# A minibinder for a hydrogenase maturation protease

The target is a hydrogenase maturation protease from Gammaproteobacteria.

Target sequence: MSHLHQALGVFGIGSAGGIDALGWAAVDYLHTALCDHPAAGCIRWYISRAPADMLPRWDGLDRVILLDAMPVTGPDAGPRWVTPQALEAAGGLSSHGLGIREAVELAAALGMRPRLLILGLGVDPEAGQTPADWLAQQGPALTHAVTARLQDMQSDEAL

Starting binder: NEEEEYFRSVQRILDMTEEKLDNMSTPDKKIALRFFLKLLKQVEAAEKASRSSSSSSVSSEEKPIYKEARERVKKMIKSLEKLLFEDEQKQ

Co-folded model of the target and the binder:
Amino acid sequence: MSHLHQALGVFGIGSAGGIDALGWAAVDYLHTALCDHPAAGCIRWYISRAPADMLPRWDGLDRVILLDAMPVTGPDAGPRWVTPQALEAAGGLSSHGLGIREAVELAAALGMRPRLLILGLGVDPEAGQTPADWLAQQGPALTHAVTARLQDMQSDEAL
Amino acid sequence: NEEEEYFRSVQRILDMTEEKLDNMSTPDKKIALRFFLKLLKQVEAAEKASRSSSSSSVSSEEKPIYKEARERVKKMIKSLEKLLFEDEQKQ
Repeated sequence: MSHLHQALGVFGIGSAGGIDALGWAAVDYLHTALCDHPAAGCIRWYISRAPADMLPRWDGLDRVILLDAMPVTGPDAGPRWVTPQALEAAGGLSSHGLGIREAVELAAALGMRPRLLILGLGVDPEAGQTPADWLAQQGPALTHAVTARLQDMQSDEAL
Repeated sequence: NEEEEYFRSVQRILDMTEEKLDNMSTPDKKIALRFFLKLLKQVEAAEKASRSSSSSSVSSEEKPIYKEARERVKKMIKSLEKLLFEDEQKQ
């Protein structure tokens, strides 16, 4: 416990309107689901519209988890850890315009190099789901994905 | 207001970049220039969208935060271009 990082930021990326708000809803869901988790006091929760919005919040963070909707086919729905390149190639559902790659590059140029993890919220654009619909089906998987990664982060700080 | 928070974030990114500008490497200045060129397009698109979505009959006063953000991004681009030109002169 004394060797854990104190500053993890979880950022939900999204915009108003239907499934585009999934990243925002996912942050709210996780914040509630993890309120009793031993690491809860180390987590800062944010919503953001675009990578530019989140960059000032990265100052002082050791780790960042980014939640963003990504289009998938129906059988592939659900959360998955992805690279920035895979998220950009999939065309992400958030309306952030300026790419995550560019944001990460500027952050590094400014001396901000948190360990970045991206959890793509796989959603079938043809399914017509609301964020609530998606979370009803995928919320437990979302929570498990994040809690498993929190355990890995604690292990990385161990001897 | 979510839109105003976006423009305030742009201002903070500009502040952070200005603080480091004189100490940035040539590759980092090129990264920053590419970023701010794209950001300018995004800021201009966001400002245009804000005006288009207004249903107010009130004559649109200039919102200083939109104009200020756009002008500061343009100034940052010019500063980066000047510094990169100077870097080439030192080669």

All structures and binding outcomes here come from computational prediction, not measurement.

## Helix 1 and the target's Pro56

The first mutant combines E5Q, R12Q and R34N. The binder's Glu5 has no stable partner, Arg12 lies against the target's Pro56 near Arg57, and Arg34 forms a salt bridge with its Glu105. The mutant is predicted to bind better than the start and becomes the working design. Gln12 keeps the Pro56 contact, while Gln5 and Asn34 only graze the target. Relieving repulsion from Arg57 may outweigh the lost bridge, though the mutations are not separated.

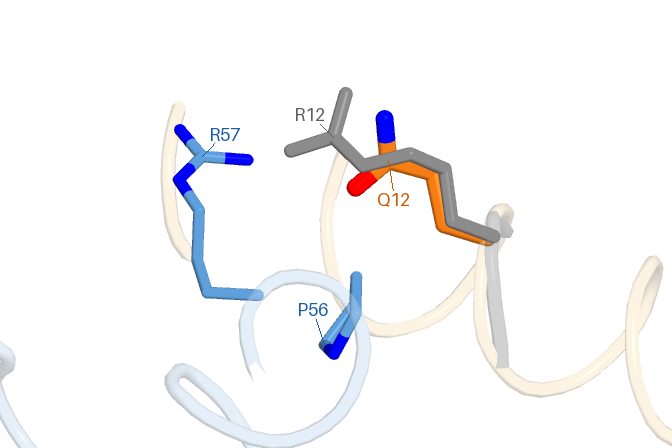
R12Q beside the target's Pro56 and Arg57, with the old side chain gray, the new one orange and target residues blue. Dashes in these pictures mark polar contacts in a single prediction; the text follows the consensus of the predictions, so the two can differ.

E2Q, Q12W, I31K and Q42H replace residues that touch the target's Trp24, Pro56, Glu105 and, lightly, His96, respectively. Together they are a predicted setback. Trp12 reaches the target's Met112, but the binder's Ile13 and Met16 lose Pro56, and its Ser9 loses a hydrogen bond to the target's Asp53 backbone. The bulky indole may unseat helix 1.

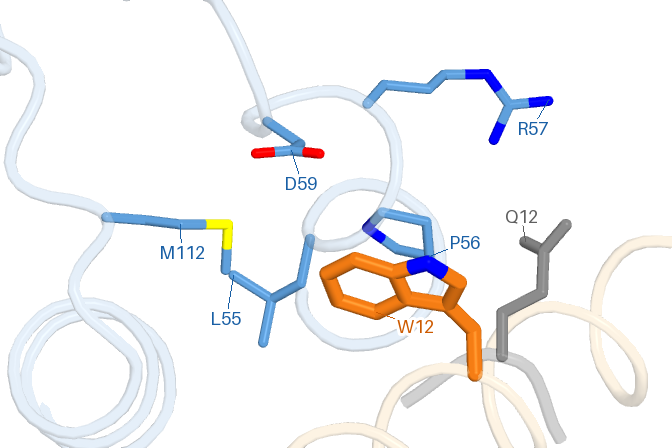
Q12W with the target's Pro56, Arg57 and Met112.

## Helix 2 and the target's Leu98

D28F, I31F and F35Y come next. The binder's Asp28 rests on the target's Ala109, Ile31 on Glu105, and Phe35 among Leu55, Leu98, Glu102 and Leu106. In prediction, this mutant underperforms the working design. Those contacts survive and others appear, so they do not explain the decline, although burying a tyrosine hydroxyl among leucines could be costly.

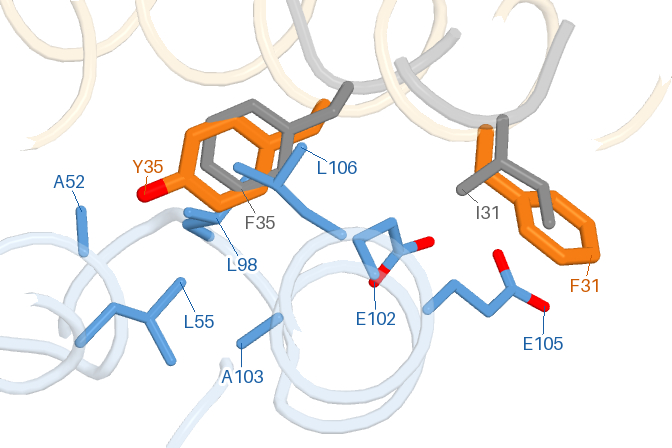
F35Y and I31F with the target's Leu55, Leu98, Glu105 and Leu106.

K20Q, D28E, F35W and A45G alter the central Phe35 and the binder's contacts with the target's Leu110, Ala109 and His96. The working design is by far the better predicted binder, and the mutant cannot be placed reliably. Tryptophan may overfill the leucine pocket, and glycine may loosen helix 2.

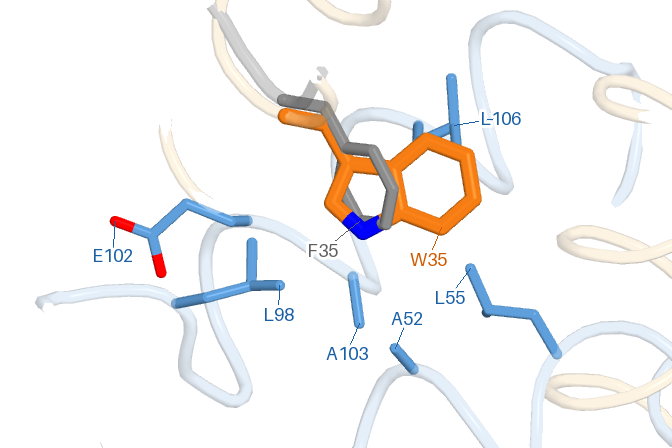
F35W, overlaid on the working design's pose, with the target's Leu55, Leu98 and Leu106.

Next are A32P, N34D, K38R and Q42N. The binder's Lys38 lies along the target's Leu98 and pairs with Glu102, while the other three touch only lightly. The set is a large setback for predicted binding. Arg38 keeps the salt bridge, so likelier culprits are the helix-breaking Pro32 and the acidic Asp34 near the target's glutamates.

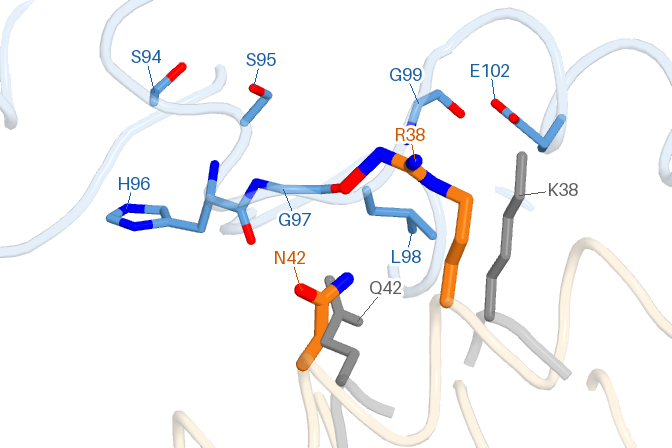
K38R and Q42N with the target's His96, Gly97, Leu98 and Glu102.

I13F, I31K, F35K and K38L change three target-facing residues of helix 2, plus Ile13, which nestles against the target's Ala52, Leu55 and Pro56. The mutant falls far behind in prediction, with no dependable binding mode. It puts a charge where Phe35 met the leucines and removes the partner of the target's Glu102, and either could hurt.

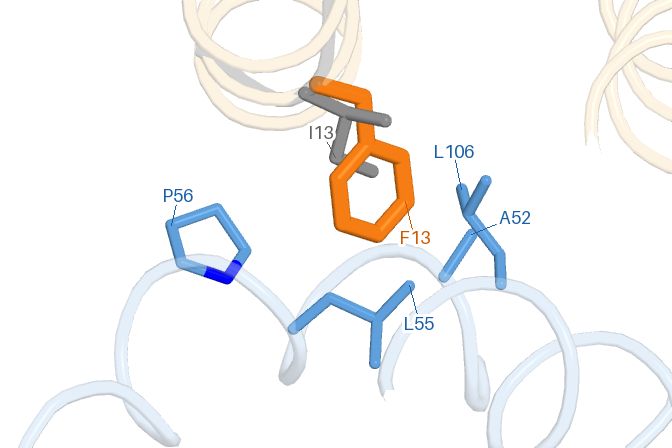
I13F, overlaid on the working design's pose, with the target's Ala52, Leu55 and Pro56.

## The rim, around the target's Arg49 and His96

In Q5A, Q11L, Q42A and E47A, the binder's Gln5 and Gln42 merely brush the target, and Gln11 and Glu47 make no lasting contact. Neither the mutant nor the working design is predicted to bind better. Ala42 still grazes the target's His96, and these peripheral side chains probably contribute little. The mutations are not kept.

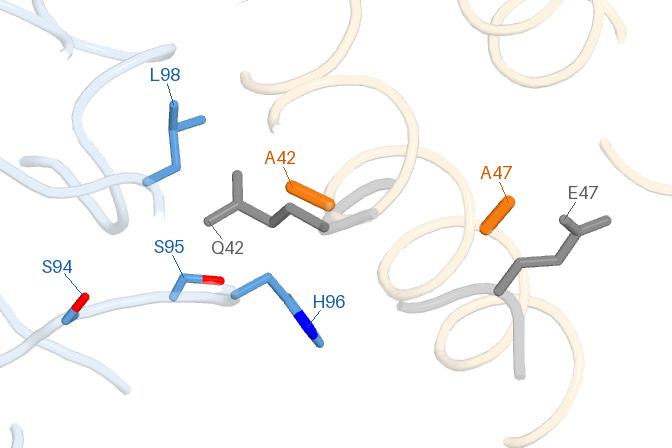
Q42A and E47A with the target's Ser95, His96 and Leu98.

E2G, I13F and N34D replace binder residues touching the target's Trp24, its Ala52–Pro56 patch and, faintly, Glu102. Predicted binding drops sharply. Gly2 loses contact, Phe13 trades the target's Pro56 for Leu106, and Asp34 sits near the like-charged Glu105. The binder's Ser9 hydrogen bond also disappears. A poorly fitting ring and charge repulsion are both plausible causes.

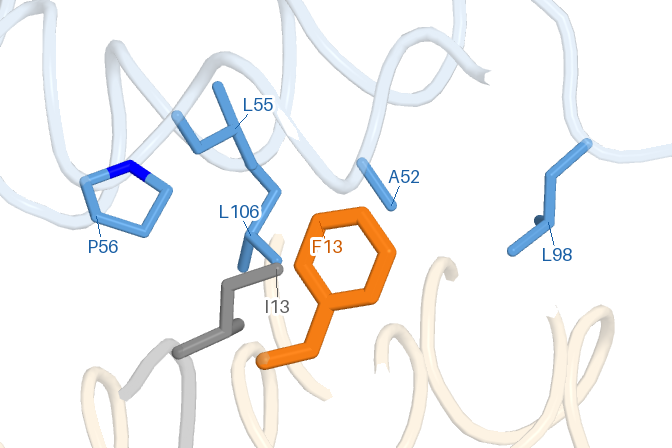
I13F with the target's Ala52, Leu55, Pro56 and Leu106.

Then come E2T, M24F, Q42D and A46Q. The binder's Glu2 touches the target's Trp24, Met24 skims Ala109, Gln42 skims His96, and Ala46 has no regular partner. This mutant is predicted to outperform the working design and replaces it. Thr2 fits against the target's Trp24, Ile47 and Arg49, and both Thr2 and Gln46 hydrogen-bond to Arg49. Phe24 covers the target's Ala109 and Leu110, while Asp42 stays marginal. The gain probably comes from securing both ends of the interface, though no mutation is tested alone.

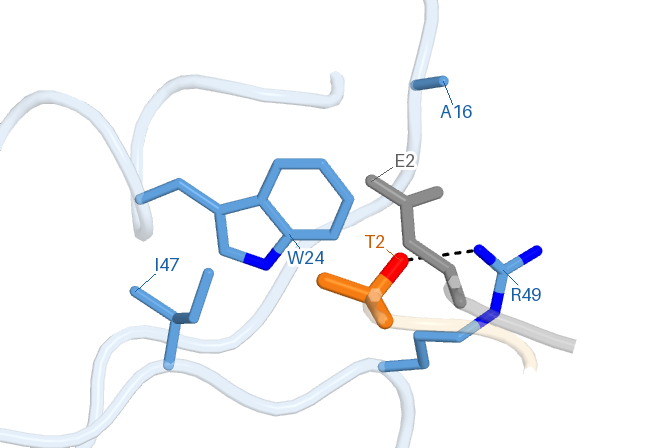
E2T with the target's Trp24, Ile47 and Arg49.

## The faces meeting the target's Asp53 and leucines

Among S9G, S60D and E71A, only the first touches the interface, where the binder's Ser9 hydrogen-bonds to the target's Asp53 backbone. The two designs are predicted to bind about equally, so the working design stays. Gly9 loses that bond, and the binder's Gln12 loses one to the target's Arg57, suggesting neither is essential.

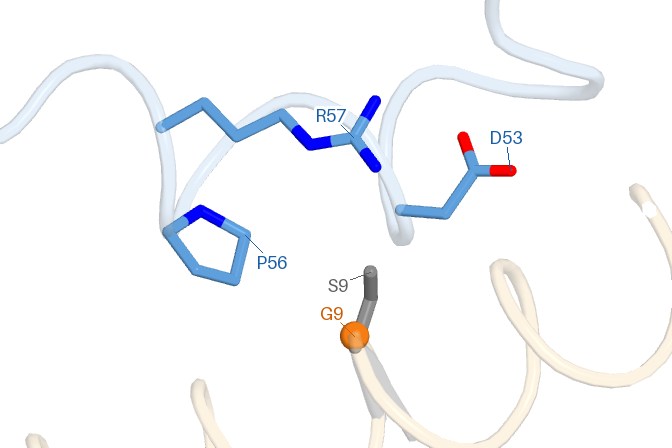
S9G with the target's Asp53, Pro56 and Arg57.

S9T, Q12M, F35G and D42N alter two of the binder's hydrogen-bonding residues, the ring among the target's leucines and a light contact near its His96. They are a severe predicted setback, leaving no trustworthy pose. Emptying the pocket at Phe35 is the most natural explanation, though the others may contribute.

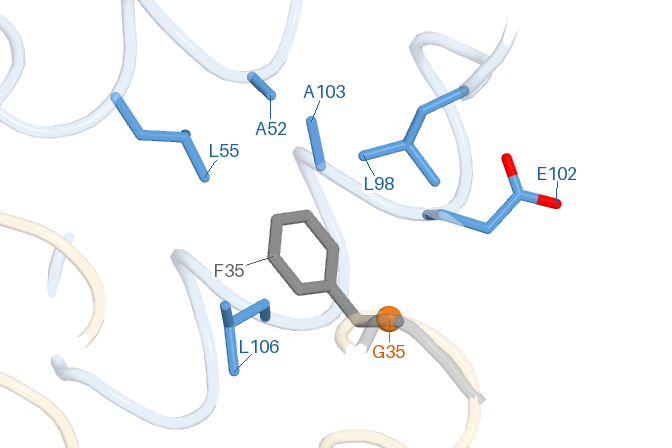
F35G, overlaid on the working design's pose, with the target's Leu55, Leu98 and Leu106.

S9N, I13A, A32R and K38S replace residues meeting the target's Asp53, Leu55, Leu106 (faintly) and Glu102, respectively. The mutant's predicted binding is far poorer. It docks differently, with Asn9 near the target's Ala16 and Arg32 against Ile47. Trimming Ile13 and Lys38 probably weakens both helices' hold on the original site.

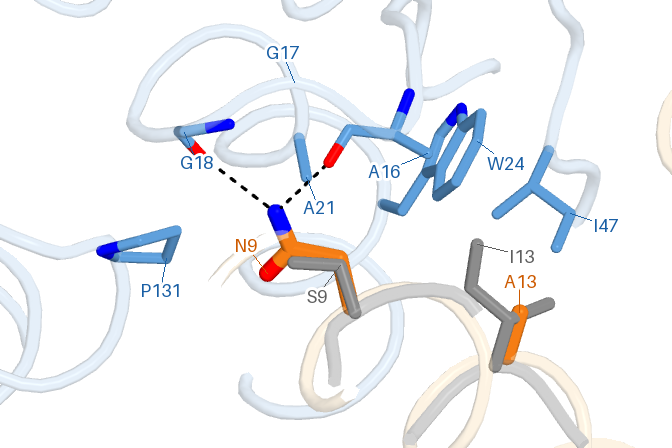
S9N and I13A, with the old binder overlaid on the new pose, near the target's Ala16, Gly18, Trp24 and Ile47.

With I31V, S53A and K75E, the binder's Ile31 leans on the target's Glu105, and the other two positions lie outside the interface. Neither design has a predicted edge, and the mutations are dropped. Val31 keeps the contact, so a smaller branched side chain seems sufficient.

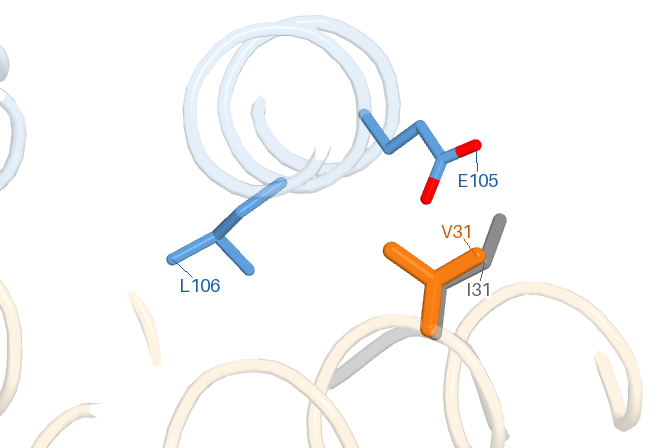
I31V with the target's Glu105 and Leu106.

S9G, S53A and K75E pair those same noncontacting positions with the serine that bonds to the target's Asp53. The set is neutral for predicted binding and is not kept. Gly9 again sits loosely by the target's Ala52, Asp53 and Pro56, supporting the idea that the hydroxyl is dispensable.

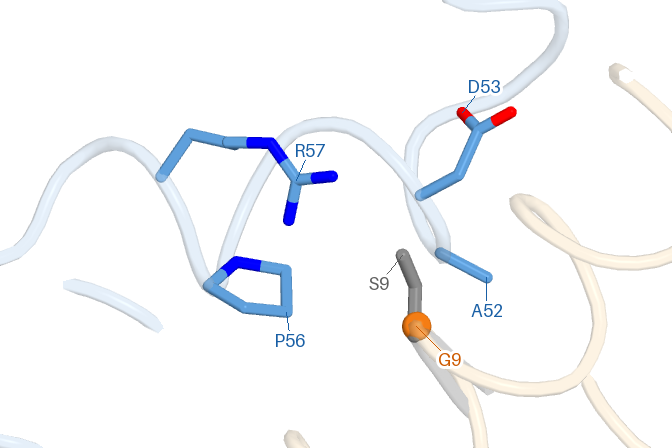
S9G with the target's Ala52, Asp53 and Pro56.

In F36L, L39R and D42M, the binder's Leu39 rests on the target's Leu98, while Phe36 and Asp42 make only glancing contacts. The mutant is predicted to fall far short of the working design, and its placement is uncertain. Arginine against a hydrophobic surface is a likely cause, though losing Phe36 could also disturb the binder's fold.

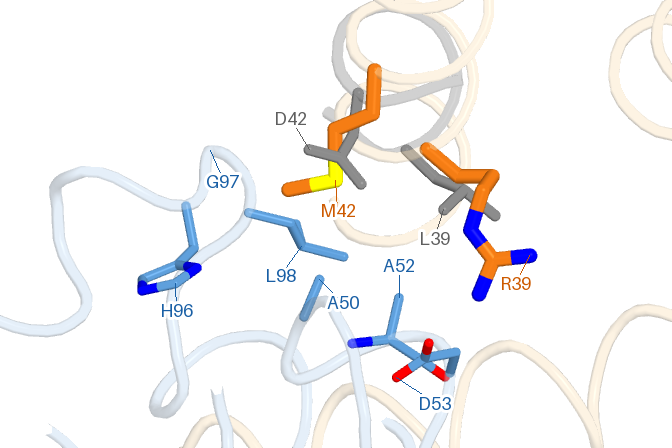
L39R and D42M, overlaid on the working design's pose, with the target's Ala52, His96 and Leu98.

## What the target wants

The best design overall carries E2T, E5Q, R12Q, M24F, R34N, Q42D and A46Q. It is predicted to bind better than the start, through a confidently modelled interface.

Final binder: NTEEQYFRSVQQILDMTEEKLDNFSTPDKKIALNFFLKLLKDVEAQEKASRSSSSSSVSSEEKPIYKEARERVKKMIKSLEKLLFEDEQKQ

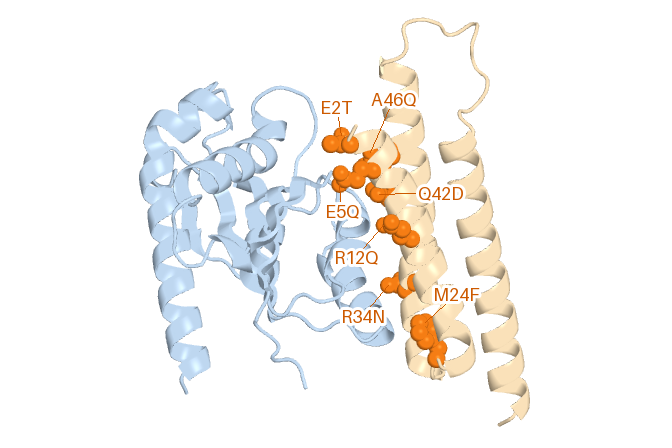
The final complex, with the target pale blue, the binder pale orange and side chains that differ from the start as orange spheres.

The predictions favor a hydrophobic center, with the binder's Ile13, Phe35 and Leu39 over the target's Leu55, Pro56, Leu98 and Leu106, and Lys38 alongside, pairing with the target's Glu102. At one end, the binder's Met16 and Phe24 cover the target's Leu110. At the other, neutral hydrogen-bonding residues at binder positions 2 and 46 meet the target's Arg49. Glutamine suits binder position 12, serine or glycine position 9, and isoleucine or valine position 31.

The predictions argue against resizing the binder's Ile13 or Phe35, placing charges at 35 or 39, putting an acid at 34, or introducing proline into helix 2. Each of these warnings is inferred from mutants carrying several changes at once.